Side-chain changes in a minibinder against a JAB domain-containing protein

A strand-borne glutamate, followed closely by two histidines, marked the binding site on the target, a JAB domain-containing protein from Pseudomonadota. The binder was a 66-residue minibinder with two helices and a loop at each end.

Target sequence: MMIKKYKNLQLHIEYSLIELMTKTAIHHYPNEYGGFLLGCYSDDFTKLYIKDFLWVDKYTNSPMEFRRELNVQIHNFEKIFQETGLYYIGEWHSHPNASAWYSLTDLQAMNNIASCNTVQIHNPILLILSISSNKLLDFNFFMFDESRLVVYE

Starting binder sequence: NSGDANTEEGKARRKKLRKKYKKQFDKLEKEFFKLVKEGAISEREQFQYAQKLVALLLNETDIVFR

Modelled complex:
Amino acid sequence: MMIKKYKNLQLHIEYSLIELMTKTAIHHYPNEYGGFLLGCYSDDFTKLYIKDFLWVDKYTNSPMEFRRELNVQIHNFEKIFQETGLYYIGEWHSHPNASAWYSLTDLQAMNNIASCNTVQIHNPILLILSISSNKLLDFNFFMFDESRLVVYE
Amino acid sequence: NSGDANTEEGKARRKKLRKKYKKQFDKLEKEFFKLVKEGAISEREQFQYAQKLVALLLNETDIVFR
Repeated sequence: MMIKKYKNLQLHIEYSLIELMTKTAIHHYPNEYGGFLLGCYSDDFTKLYIKDFLWVDKYTNSPMEFRRELNVQIHNFEKIFQETGLYYIGEWHSHPNASAWYSLTDLQAMNNIASCNTVQIHNPILLILSISSNKLLDFNFFMFDESRLVVYE
Repeated sequence: NSGDANTEEGKARRKKLRKKYKKQFDKLEKEFFKLVKEGAISEREQFQYAQKLVALLLNETDIVFR
């Protein structure tokens, strides 16, 4: 179990989940790839448990870009919540041969997601995996918070 | 992968899909607010209903990472 921290907040994830996401990303090397993060918060919202991830089958990607479509047939968030109690908590993608730091484009994507008041996804998580052709080089968890991405340490 | 997002055909396809999902989102959003206002659904049902809206939001929002 890995624990990352930001102020009084904690993010919990199994190393085995990072390993599985890394394998998925390496399969698409040298192109970027990504998807969604699933998890749940503690009752007081101070602890996030990242329990699963989703991949996508409709996308456009290159060594420097990942653009996706949500496929309702694969990613029925209502059904996933009914069956597992897990829900959408954020996004993940890979940076082949580049740092695990976010770009301005990544920040804009997270801001667009967080701006919907109806569903109140105010603090979505962004995981960036820096990969080579055969291994994980680095990774960062960011939280979107009022127009900024802050890093869990 | 599928489709080039930067071609005129890819842009048109994405625009059509986003319009479709926005229409569905708006319809479900109106239903959601009505049910909440009437007190017709529990907190768990409200959260479950919100997961439908999340899926539609993610489809109507042009999401690109770099």

All structures and outcomes described here were computed, and none was verified by measurement.

In the starting model, the binder's second helix lay across target Phe77, Phe81 and Tyr88, and its first helix met the target loop bearing Cys116 and Thr118. Its C-terminal loop placed Phe65 against the target's glutamate, Glu91, and the neighbouring His93. Each design was made from and compared with the parent, meaning the best design up to that point.

Design 1. Against the target, Phe25Asn made for a worse predicted binder. In the parent, Phe25 of the first helix rested on target Cys116, whereas the variant could not be placed with confidence. A small polar amide was probably a poor substitute for a broad aromatic ring against this loop.

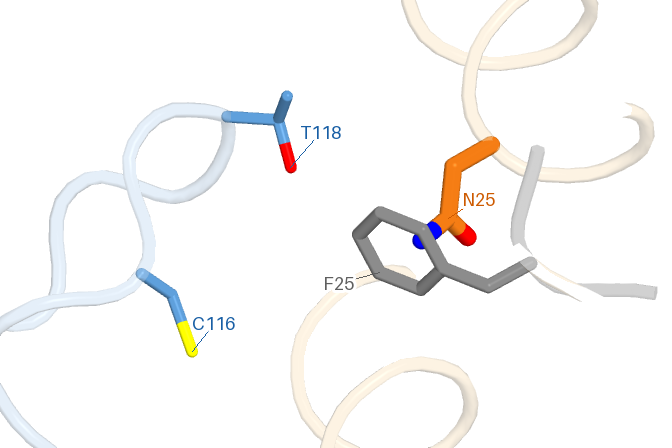
Phe25Asn is shown with the old side chain in gray, the new one in orange, and target Cys116 and Thr118 in blue. In every panel, a dashed line is a polar contact in that particular model; the description keeps to bonds found in a majority of the models.

Design 2. Modelling placed Asp62Pro below the parent. Asp62, at the start of the binder's C-terminal loop, had formed a salt bridge with target Arg67, and no reliable complex emerged for the variant. Proline both removed the charge and restricted the backbone, and either effect could have been responsible.

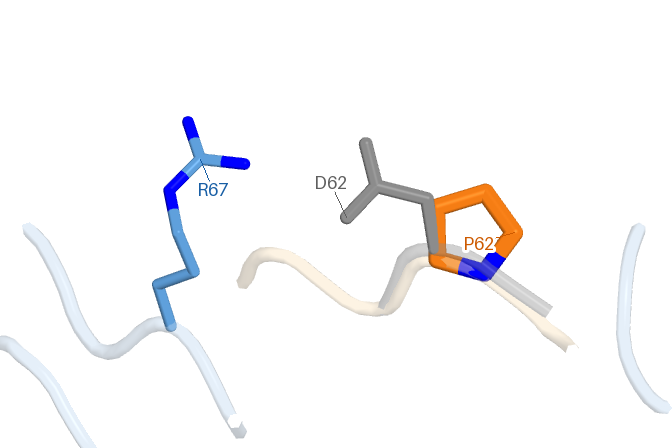
Asp62Pro is shown beside target Arg67.

Design 3. The change Leu58Phe was predicted to destabilize binding. Leu58, on the second helix, had occupied a hydrophobic pocket formed by target Phe36, Phe77, Tyr88 and Ile113. The variant's position was uncertain, but the result suggested that the pocket suited a branched aliphatic group better than a larger, rigid ring.

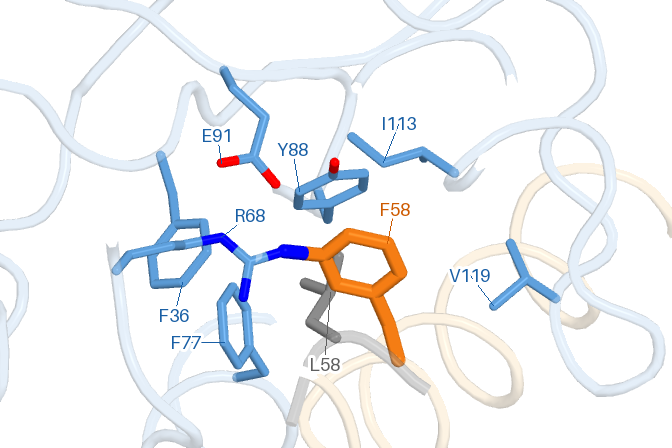
Leu58Phe is shown among target Phe36, Phe77, Tyr88 and Ile113.

Design 4. With Asp4Lys and Gln48Asn introduced, predicted affinity fell. Asp4, in the N-terminal loop, had made no lasting contact, while Gln48, on the second helix, had lain against target Glu78, Phe81 and Gln82. The variant gave no dependable binding geometry. Asparagine's low helix propensity may have contributed, but the two changes could not be separated.

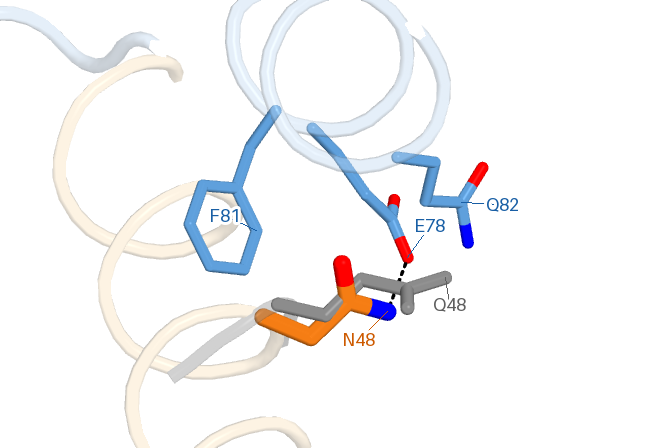
Gln48Asn is shown with target Glu78, Phe81 and Gln82.

Design 5. The binder with Ser2Asp was predicted to roughly match the parent, and the change was not kept. Ser2, in the N-terminal loop, had shared a main-chain hydrogen bond with target Tyr59, whereas aspartate made no persistent contact. That bond therefore appeared to contribute little.

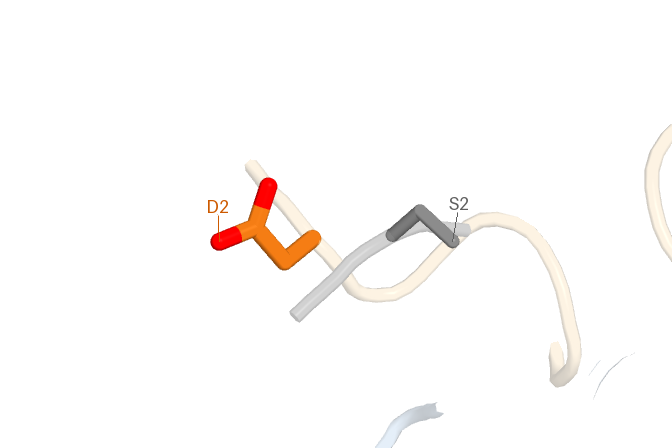
Ser2Asp is shown with the old binder laid onto the new pose and no target residue near enough to draw.

Design 6. Gln48Ala made for a better predicted binder. Glutamine had touched target Glu78, Phe81 and Gln82, and alanine retained only the contact with Phe81. A small, helix-favoring residue may have steadied the second helix and fitted against the aromatic ring without burying a polar amide. The change was carried forward.

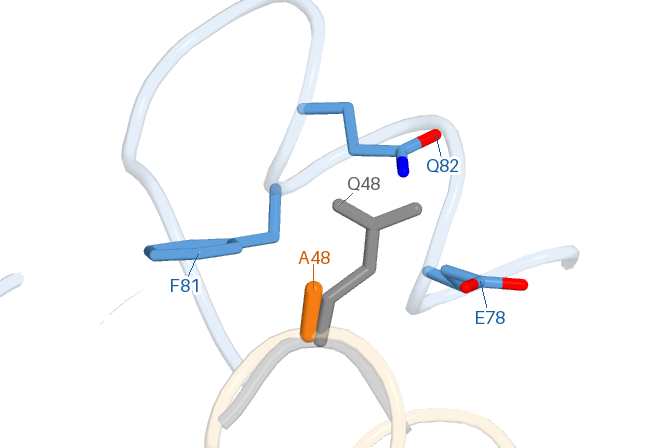
Gln48Ala is shown with target Glu78, Phe81 and Gln82.

Design 7. The calculations put Lys52His far below the parent. Lys52, on the second helix, had leaned on target Glu78 and formed a salt bridge with it, and the variant had no well-defined placement. Histidine, being shorter and mostly uncharged at neutral pH, probably could not sustain that pairing.

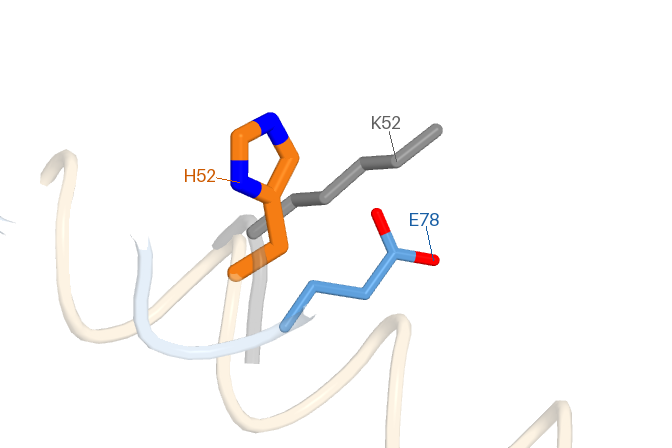
Lys52His is shown near target Glu78, with the variant laid onto the parent's pose.

Design 8. Together, Leu17Lys and Gln51Thr were predicted to be strongly destabilizing for binding. On the first helix, position 17 exchanged contact with target Leu70 for a salt bridge to target Glu69, but also approached the like charge of target Lys58. On the second helix, Thr51 still met target Phe77 and Phe81 but no longer reached Glu78. Binder Tyr21, Leu53 and Thr61 lost their respective contacts with target Asn71, Val119 and Asn112. A short, β-branched threonine may have disturbed the seating of the helix, although neither change was isolated.

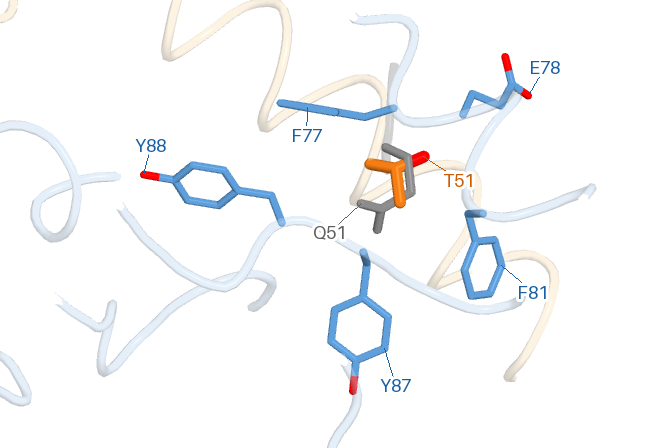
Gln51Thr is shown with target Phe77, Glu78, Phe81, Tyr87 and Tyr88.

Design 9. With Ile63Asn introduced, computed affinity held about steady. This residue of the C-terminal loop kept its main-chain hydrogen bond and packing with target Arg68. Asparagine gave up contacts with target Ala109 and Ile113 but added another hydrogen bond to Arg68, so the polar gain plausibly offset the nonpolar loss. The parent was retained.

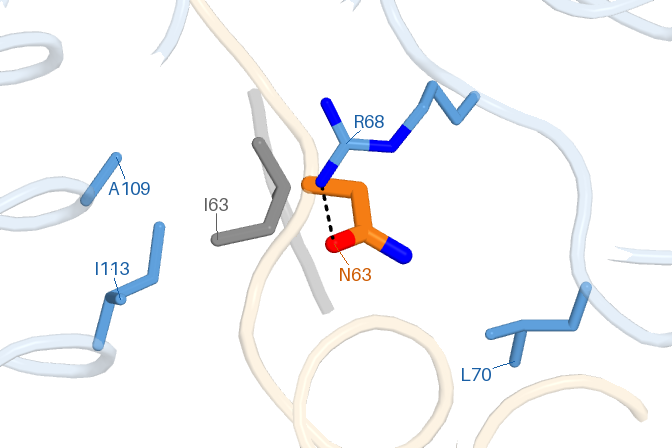
Ile63Asn is shown with target Arg68, Leu70, Ala109 and Ile113.

Design 10. The binder with Phe65Trp was predicted to underperform the parent. Phe65 had been enclosed by target Glu91, His93, Asp106, Ala109, Met110 and Leu126. Tryptophan preserved the main-chain bond to target Phe66 and hydrogen-bonded to Glu91, but it contacted target Gly34 and Gly35 while losing Asp106, Ala109, Met110 and Leu126. Contacts also shifted along the binder's second helix. The larger ring apparently sat differently in the pocket, at a cost that the new hydrogen bond did not repay.

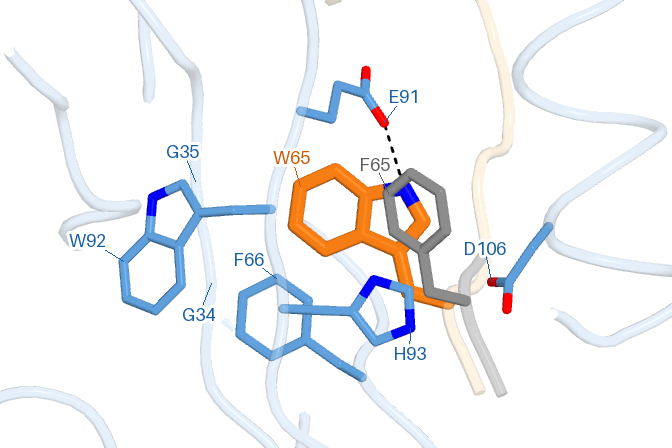
Phe65Trp is shown with target Gly34, Gly35, Phe66, Glu91 and His93.

Design 11. Arg44Ile with Leu53Tyr made for a far worse predicted binder. Both positions lay on the second helix, where Arg44 had covered target Phe81 and Leu53 had touched target Val119. No trustworthy arrangement was obtained for the variant. Losing arginine's reach or crowding the interface with tyrosine could each have mattered.

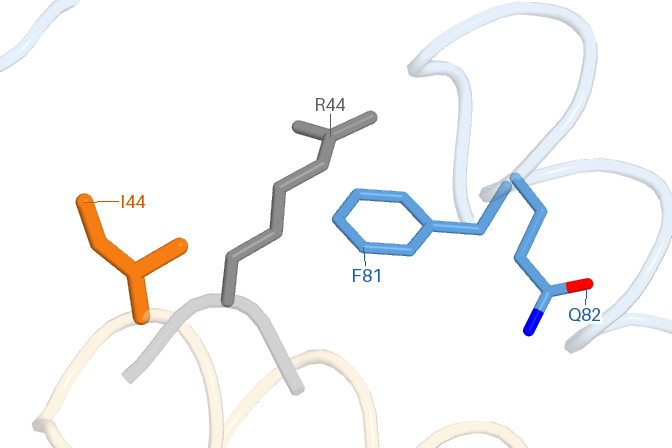
Arg44Ile is shown with target Phe81 and Gln82.

Design 12. Modelling placed Arg66Ala about level with the parent, which was retained. The binder's last residue lost its salt bridge to target Glu65 but still touched target Thr105, and its backbone bonded to target Ser103 as well as the earlier His95 and Asp106. The terminus thus seemed to be held mainly through its backbone.

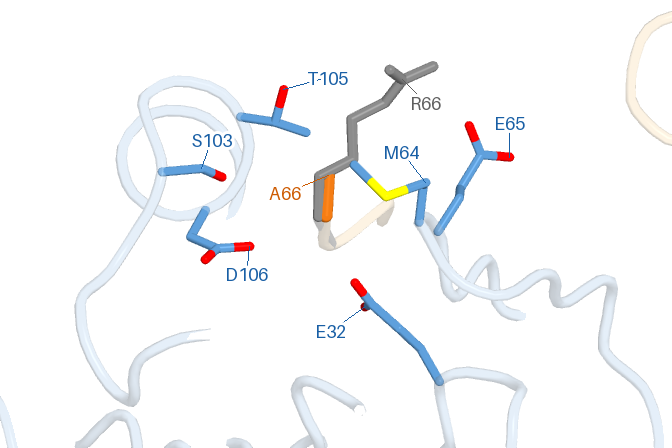
Arg66Ala is shown with target Glu65, Ser103, Thr105 and Asp106.

Design 13. The change Phe25Leu was computed to destabilize binding. In this parent, Phe25 spanned target Cys116, Thr118 and Val119, whereas leucine reached only Thr118. Binder Glu29 and Phe33 also lost their hold on that threonine. Taken with Phe25Asn, this suggested that hydrophobicity alone was insufficient and that the breadth of the ring mattered.

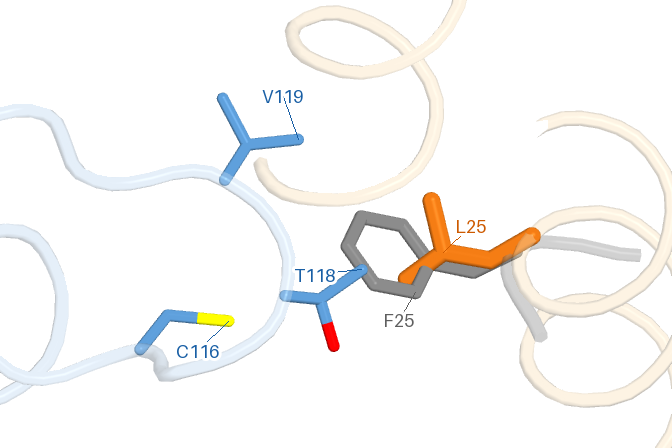
Phe25Leu is shown with target Cys116, Thr118 and Val119.

Design 14. With Leu17Lys and Thr61Leu introduced, predicted affinity rose, and both were carried forward. Lys17 again traded target Leu70 for a salt bridge with target Glu69. Leu61, at the end of the second helix, kept the contact with target Asn112 and extended to Ile113, a suitable partner for a nonpolar side chain. Neither change could be credited alone. Because Lys17 appeared in both this design and design 8, the earlier decline more likely involved Gln51Thr.

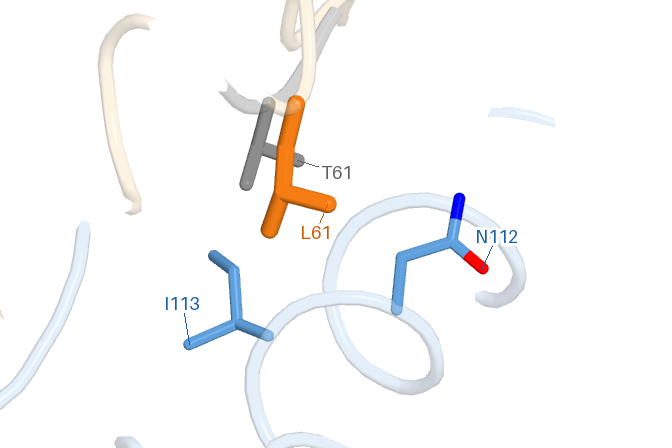
Thr61Leu is shown with target Asn112 and Ile113.

Design 15. The binder with Asn1Met and Ala48Phe was predicted to fall far short of the parent. Methionine lost the hydrogen bond and packing that Asn1 had made with target Tyr59. Phe48 met target Glu78 and Gln82 instead of Phe81, and the salt bridge from binder Lys52 to target Glu78 disappeared. Disruption of that pair by the bulky ring would agree with design 7, although a contribution from Asn1Met could not be excluded.

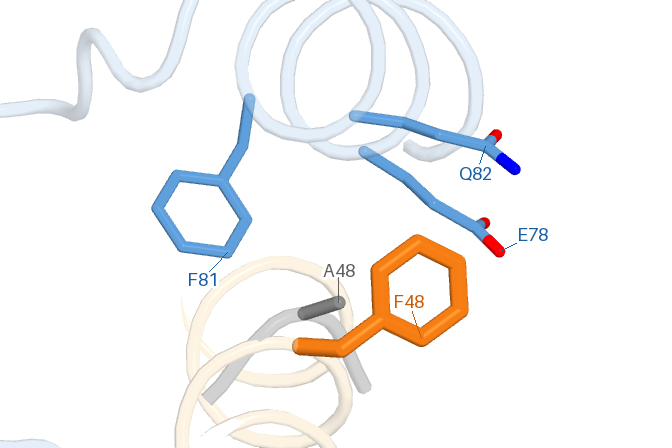
Ala48Phe is shown with target Glu78, Phe81 and Gln82.

Design 16. Leu58Tyr made for a much worse binder in the predictions. Leucine had filled the pocket of target Phe36, Phe77, Tyr88 and Ile113, and the variant could not be positioned reliably. As with phenylalanine, an aromatic ring was probably too bulky, and tyrosine's hydroxyl may have been costly to bury.

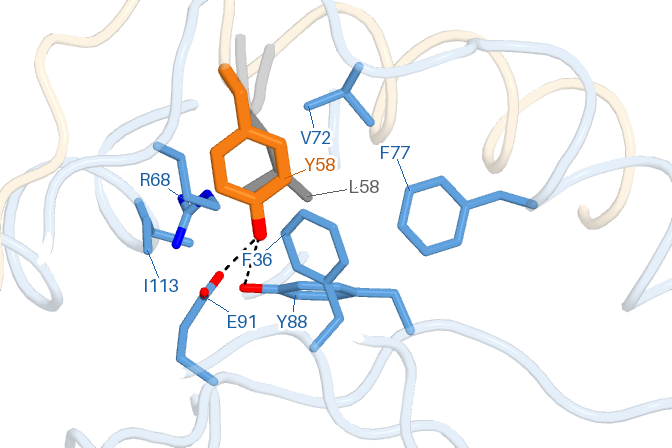
Leu58Tyr is shown among target Phe36, Phe77, Tyr88 and Ile113.

Design 17. The calculations placed Ala50Arg above the parent, and it was carried forward. Ala50, on the second helix, had only grazed target Val119. Arginine lay along target Val119 and Gln120 and hydrogen-bonded to the backbone of Thr118. Binder Gln51 also gained contact with target Tyr87 and a hydrogen bond to the backbone of Tyr88. The long side chain apparently bridged a gap to the target loop and may have helped seat the helix.

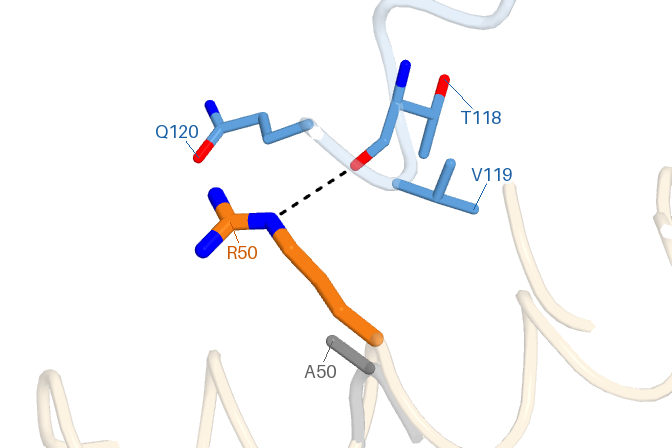
Ala50Arg is shown with target Thr118, Val119 and Gln120.

Design 18. The change Phe32Asn was predicted to destabilize binding severely. Phe32, on the first helix, had pressed against target Thr118, while asparagine found no stable partner. That threonine also lost its contact with binder Phe33 and its backbone hydrogen bond with binder Arg50. The ring therefore seemed to support a cluster of interactions around this loop.

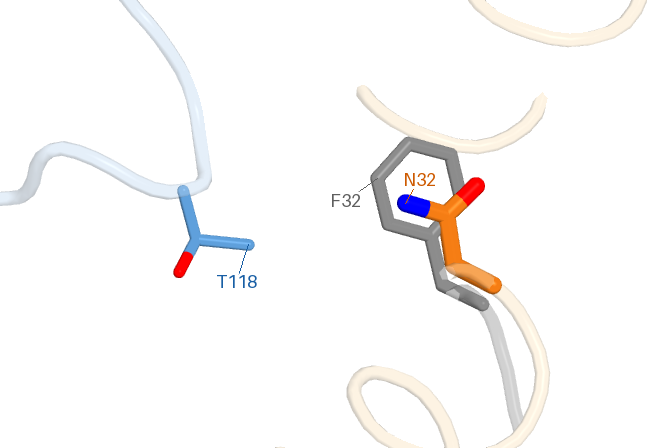
Phe32Asn is shown beside target Thr118.

Design 19. With Phe65Tyr introduced, expected affinity was essentially unchanged, and the parent was retained. Tyrosine preserved all of phenylalanine's contacts and added packing against target Phe66 and a hydrogen bond to target Glu91. The cost of removing the hydroxyl from water may have cancelled the benefit of that bond.

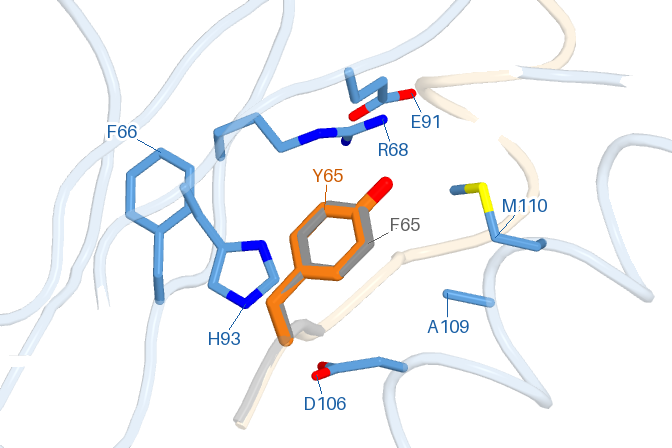
Phe65Tyr is shown with target Phe66, Glu91, His93, Asp106, Ala109 and Met110.

Design 17 ranked best overall. It carried Leu17Lys, Gln48Ala, Ala50Arg and Thr61Leu, had a confidently modelled interface, and was predicted to bind far better than the starting design.

Final binder sequence: NSGDANTEEGKARRKKKRKKYKKQFDKLEKEFFKLVKEGAISEREQFAYRQKLVALLLNELDIVFR

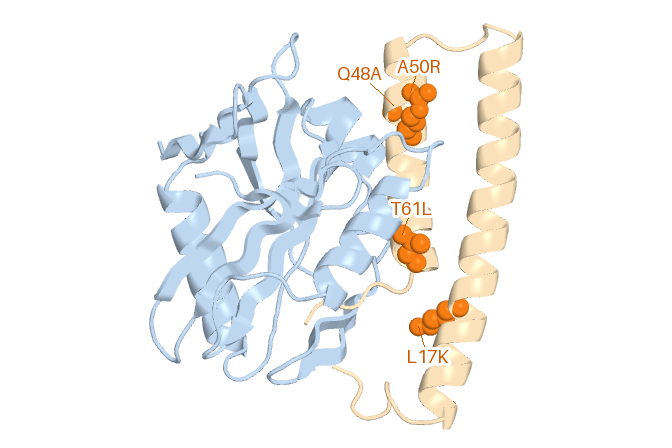
The whole final complex is shown with the target in pale blue, the binder in pale orange, and the side chains that differ from the start as orange spheres.

Overall, the predictions favored closely fitted nonpolar side chains in the target's two pockets. Binder position 58 preferred leucine among target Phe36, Phe77, Tyr88 and Ile113, and position 65 accepted phenylalanine or tyrosine beside target Glu91 and His93. The target loop around Thr118 was best met by phenylalanines at binder positions 25 and 32 and arginine at 50. Facing target Glu78 and Phe81, the models favored lysine at 52 and a small alanine at 48, while aspartate at 62 paired with target Arg67. Lysine at 17 and leucine at 61 were favored as a pair, and binder positions 2, 63 and 66 each tolerated the one substitution tried.

The predictions disfavored aromatic rings at binder position 58, tryptophan at 65, smaller side chains at 25 or 32, histidine at 52 and proline at 62. On the weaker evidence of paired changes, they also argued for keeping binder Arg44, Gln51 and Leu53 and for avoiding asparagine or phenylalanine at 48. Hydrogen bonds gained at the expense of nonpolar packing brought no predicted improvement.